Client: Which surface of the target does this minibinder cover?

Consultant: It covers a stretch of helix and the surrounding loops on BUD32, a subunit of the EKC/KEOPS complex from leotiomyceta. All structures and binding changes here are computed rather than measured, reflecting how a structure prediction model rates each variant's interface.

Client: The target sequence is: MLSYLWRIHSTALTALCYFGYLGYRAFSLLSHLFPLFIGYHPPQPEQPDDLEANHPADDATSTSNCDTYTLQLHPQPDLELLEVGSPAQIYKVDDHIVLKSSLLFEPPGNNTSPHAQLHYATNTLFQSNQLQNERTVLQLLQKQPHPHIIEPIDTFHPEGLYLRKYHPLSEHKIPPQRHRIRWYRDFTDALCHIHKLGIVHADVRIDNVLLDEHDHVILSNFRAARPFGELNLAFPINGPSQTSSDKTDMFALGSLIYQMEHGVKPELSVDVHGTLALPNIHTGRPMLDTIIRDAWIGNYSRTAEMLERIEAIGIIGDDSGHGSLTQSLSIRVLGSRIREWRERREDRFGCVLEGVLSEDQLQGLAERHGLDRHAGLRFAEY

The starting binder is: FDKELYDELYNEVADAQSARKKSSDESLELEAFGVRLAYSKFKKAAGDYAPSLAEIVQELNAKQ

The first round changes binder phenylalanine 33 to valine and arginine 36 to methionine. Is that an improvement or a regression?

Consultant: A large predicted regression. On the binder's second helix, Phe33 rests against target Leu125, Phe126 and Ala375, while Arg36 forms a salt bridge with target Glu230. The variant has no reliable placement. Losing the ring, the charge or both could be responsible.

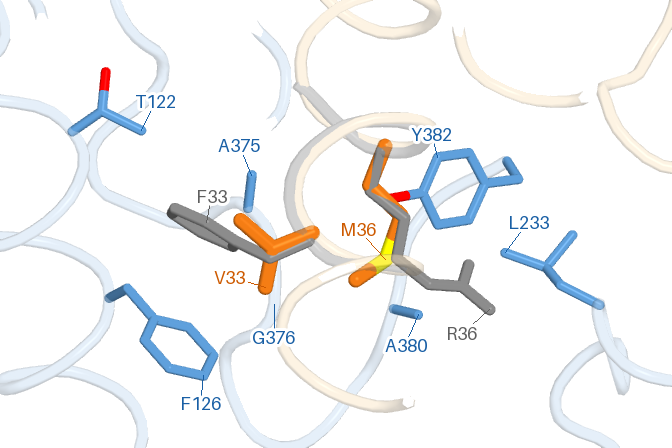
Phenylalanine 33 to valine and arginine 36 to methionine are overlaid on the earlier pose, with old side chains gray, new ones orange and target residues, including Phe126, Leu233 and Ala375, blue. Throughout, dashed lines are the polar contacts of just the one model drawn; the text goes by what most predictions agree on, which may be fewer bonds.

Client: Does valine 35 to proline hurt binding?

Consultant: Yes, it is predicted to hurt badly. Binder Val35 touches target Leu233, and with proline the model finds no convincing complex. Proline lacks the backbone hydrogen that helical bonding needs, so it probably disrupts the second helix.

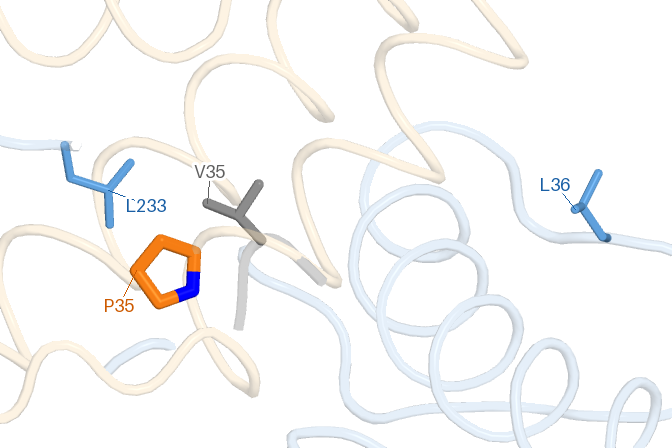
Valine 35 to proline is shown with target Leu36 and Leu233.

Client: How should leucine 30 to phenylalanine rank against the starting design?

Consultant: Far above it in predicted binding, making this the current lead. Leu30, on the binder's second helix, contacts target Phe37 and Phe126. With phenylalanine, the binder adopts a different pose, and the ring lies against target Thr122, Asn123 and Phe126. A broad aromatic face probably covers this helical patch better.

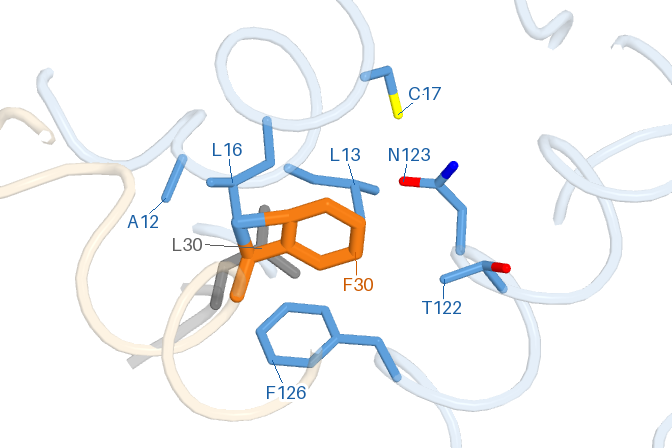
Leucine 30 to phenylalanine is shown with target residues including Thr122, Asn123 and Phe126.

Client: Would you expect glutamate 31 to valine, with valine 57 to tryptophan, to destabilise the complex?

Consultant: Yes, it is predicted to be less stable than with the current lead. Binder position 31 has no consistent target contact either way. On the third helix, Trp57 keeps valine's contact with target Leu231 and also reaches Leu233. The binder shifts and gains contacts elsewhere, while its Phe33 trades target Ala375 for Gly376. Extra contacts need not mean a better fit, though neither mutation can be blamed alone.

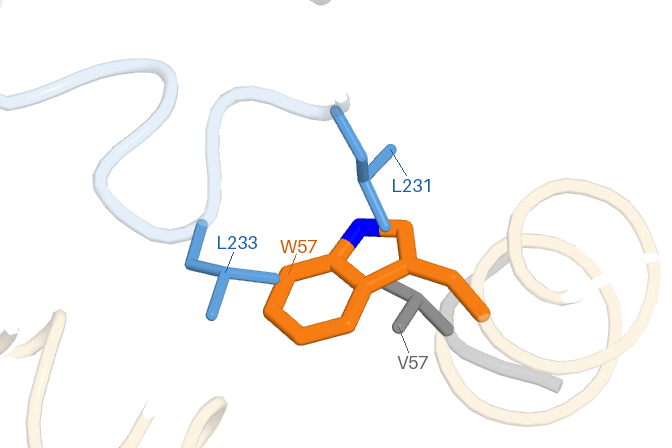
Valine 57 to tryptophan is shown with target Leu231 and Leu233.

Client: Tighter or looser binding after alanine 54 to leucine?

Consultant: Looser, as modelled. Either side chain meets target Leu231 from the binder's third helix, but the pose moves with leucine. The contacts do not explain the loss, although the extra bulk may be awkward.

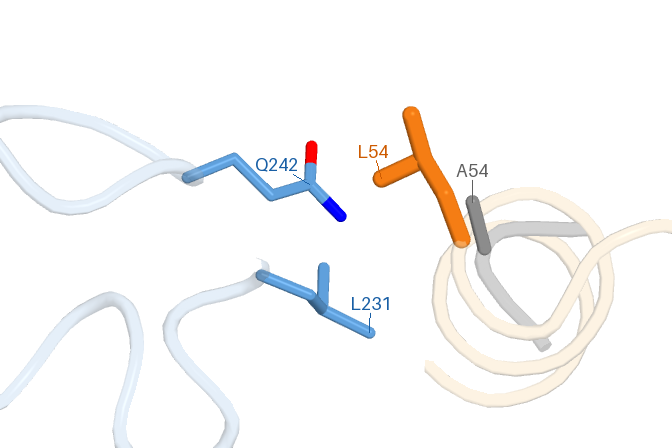
Alanine 54 to leucine is shown with target Leu231 and Gln242.

Client: Does arginine 20 to phenylalanine tend to improve or spoil binding?

Consultant: It improves predicted binding and joins Phe30 in the current lead. Arg20, on the binder's first helix, leans on target Leu233 and hydrogen-bonds to its backbone. Phe20 gives up that bond but covers target Leu233 and Ala234, and a shift lets binder Lys21 bond to the backbone of target Phe235. A nonpolar ring plausibly suits these nonpolar loop residues.

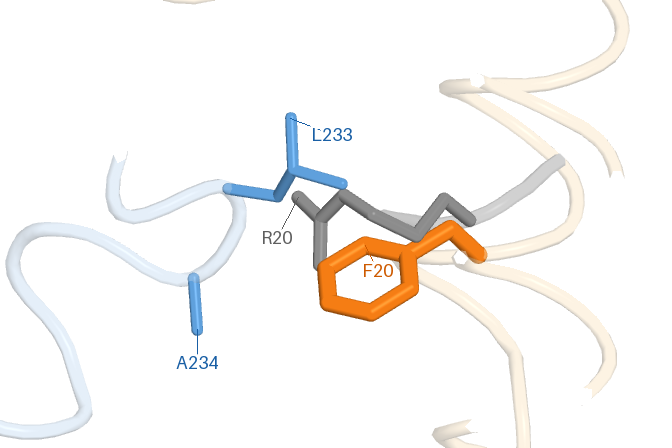
Arginine 20 to phenylalanine is shown with target Leu233 and Ala234.

Client: Is lysine 21 to arginine an improvement or a regression?

Consultant: Neither; its predicted binding is on par, so lysine stays. Binder Arg21 keeps the hydrogen bond to the backbone of target Phe235 and adds another to that of Leu233. The pose shifts, and the added bond brings no evident benefit.

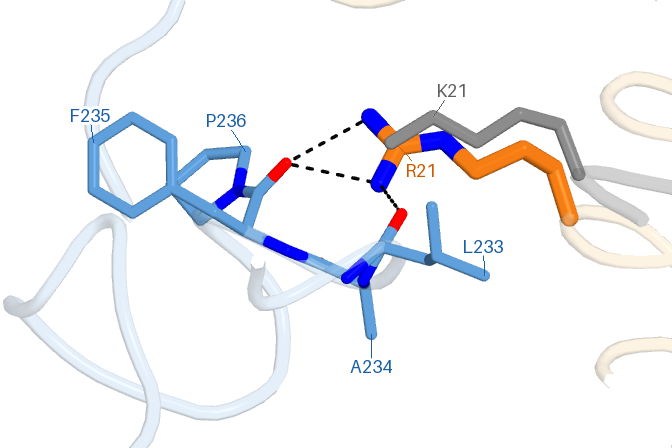
Lysine 21 to arginine is shown with target Leu233, Ala234, Phe235 and Pro236.

Client: Does changing arginine 36 to tyrosine and leucine 37 to arginine hurt binding?

Consultant: Yes, predicted binding falls. Binder position 36 exchanges its salt bridge with target Glu230 for contact with Leu233. Binder Leu37 nestles against target Leu371 and Ala375, whereas arginine only grazes Thr122 and Leu371. Losing either the charge pairing or the nonpolar packing could matter.

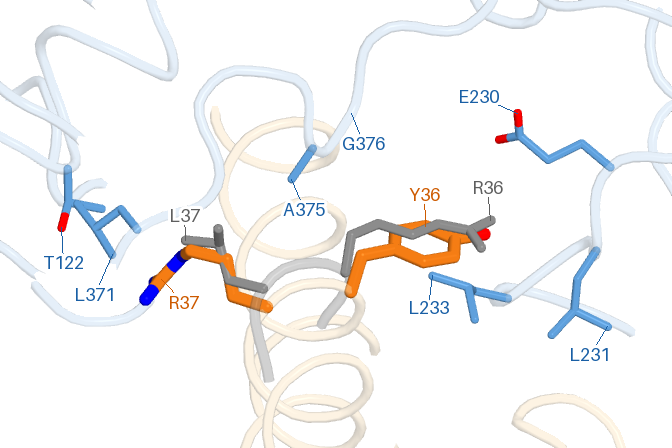
Arginine 36 to tyrosine and leucine 37 to arginine are shown with target residues including Glu230, Leu233, Leu371 and Ala375.

Client: Where does phenylalanine 33 to isoleucine rank against the current lead?

Consultant: Far below it in the predictions. Binder Phe33 spans target Thr122, Leu125, Phe126 and Ala375, and the isoleucine variant cannot be placed with confidence. This round isolates position 33 and suggests that being hydrophobic is not enough: the ring's size and shape seem to matter.

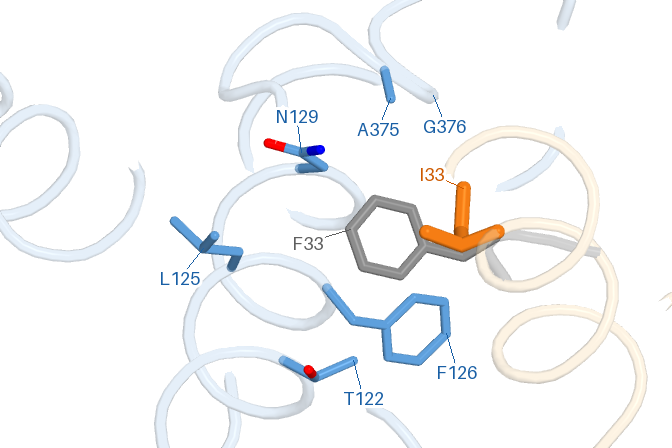
Phenylalanine 33 to isoleucine is overlaid on the earlier pose, with target residues including Thr122, Leu125, Phe126 and Ala375.

Client: Would you expect leucine 37 to glycine to destabilise the complex?

Consultant: Yes, a less stable complex is expected. Leucine's packing against target Leu371 and Ala375 dwindles to a faint touch on Ala375, and binder Phe33 loses target Thr122 as the pose moves. Glycine probably leaves a gap and may also loosen the helix.

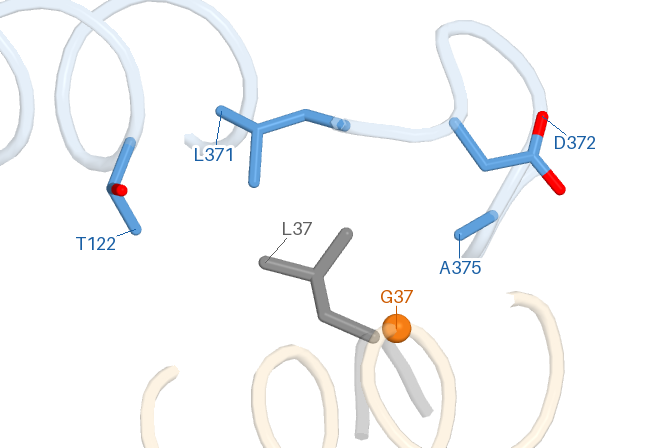
Leucine 37 to glycine is shown with target Thr122, Leu371, Asp372 and Ala375.

Client: Tighter or looser after glutamate 29 to alanine and serine 40 to threonine?

Consultant: Much looser, by prediction. Both sit on the binder's second helix. Glu29 forms salt bridges with target Arg226 and Arg378 and touches Phe126 and Ala224, while alanine retains only Phe126. Binder Thr40 still touches target Asp372 but lacks serine's hydrogen bond to it, and binder Lys21 loses its bond too. The missing salt bridges are a plausible cause, but the two mutations are not separated.

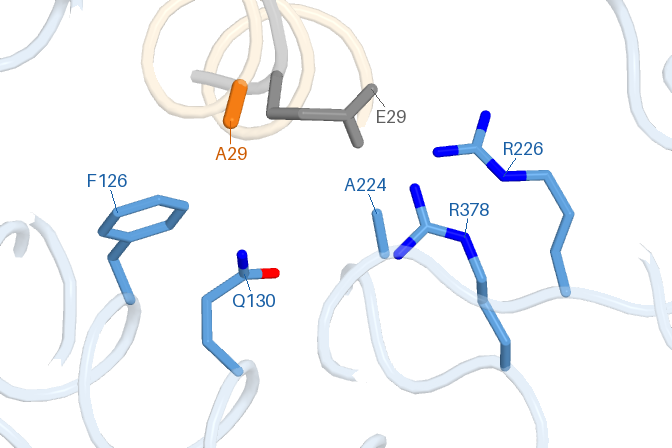
Glutamate 29 to alanine is shown with target residues including Phe126, Arg226 and Arg378.

Client: Does aspartate 25 to glutamate, with leucine 28 to arginine, tend to improve or spoil binding?

Consultant: It improves modelled binding, and both second-helix mutations enter the current lead. Binder Glu25 keeps aspartate's salt bridge with target Lys265 but approaches the similarly negative Asp207. Binder position 28 makes no lasting target contact before or after. The pose shifts, but these contacts do not account for the gain.

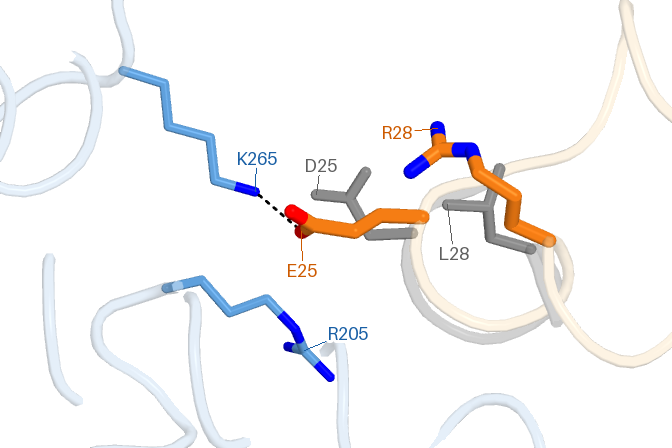
Aspartate 25 to glutamate and leucine 28 to arginine are shown with target Arg205 and Lys265.

Client: Is phenylalanine 30 to valine, with leucine 53 to isoleucine, an improvement or a regression?

Consultant: A large regression in predicted binding. Binder Val30 keeps target Phe126 but loses Thr122 and Asn123. On the third helix, Ile53 only brushes target Leu231, where leucine sits against it. Binder Lys21 also loses its bond to target Phe235. Poorer packing at either site may contribute.

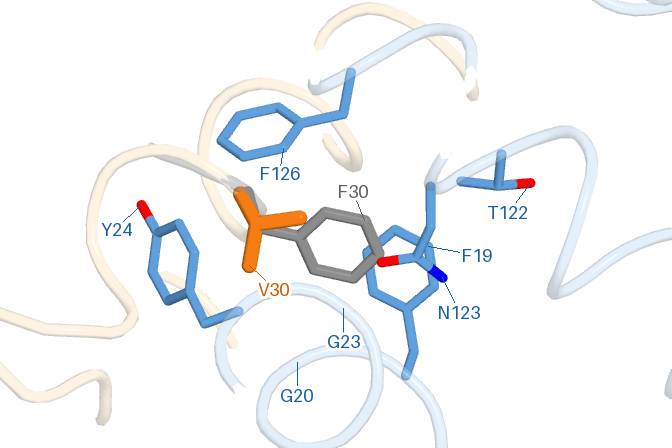
Phenylalanine 30 to valine is shown with target residues including Thr122, Asn123 and Phe126.

Client: Does phenylalanine 30 to glutamate hurt binding?

Consultant: Yes, it is predicted to hurt. Binder Glu30 also holds on to target Phe126 while losing Thr122 and Asn123. Leucine, valine and glutamate all miss those two residues, which suggests that the ring's coverage matters beyond simple hydrophobicity.

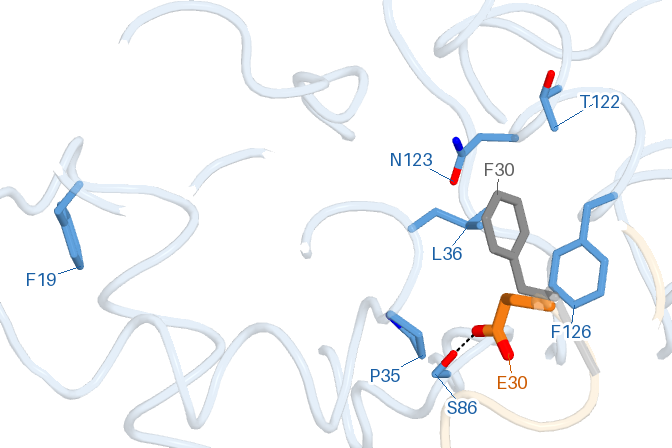
Phenylalanine 30 to glutamate is shown with target residues including Thr122, Asn123 and Phe126.

Client: Which design is best overall?

Consultant: The one combining leucine 30 to phenylalanine, arginine 20 to phenylalanine, aspartate 25 to glutamate and leucine 28 to arginine. Its predicted binding is far better than the start's, and its interface is confidently modelled.

Its sequence is: FDKELYDELYNEVADAQSAFKKSSEESREFEAFGVRLAYSKFKKAAGDYAPSLAEIVQELNAKQ

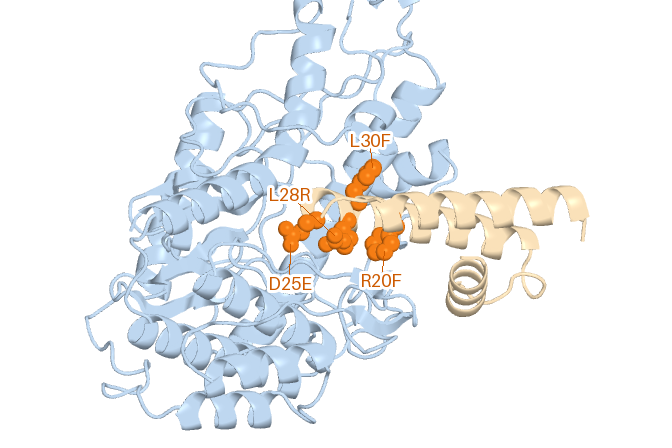
The whole final complex is shown with the target pale blue, the binder pale orange and side chains that differ from the start as orange spheres.

Client: What does this target want from a binder?

Consultant: The predictions favor phenylalanines at binder positions 30 and 33, against the target helix bearing Thr122 and Phe126, and another at 20, over target Leu233 and Ala234. They favor leucine at binder position 37, beside target Leu371, and keeping binder Leu53, Ala54 and Val57 around target Leu231.

Among polar contacts, they favor binder Glu29 facing target Arg226 and Arg378, binder Arg36 facing target Glu230, and binder Ser40 bonding to target Asp372. The evidence for these comes from paired mutations, as it does for binder Glu25, Arg28, Leu53 and Val57. Either lysine or arginine at binder position 21 can reach the target backbone.

The predictions argue against replacing the rings at 30 and 33 with smaller side chains, adding bulk at 54 and perhaps 57, and putting proline at 35 or glycine at 37 in the binder's second helix.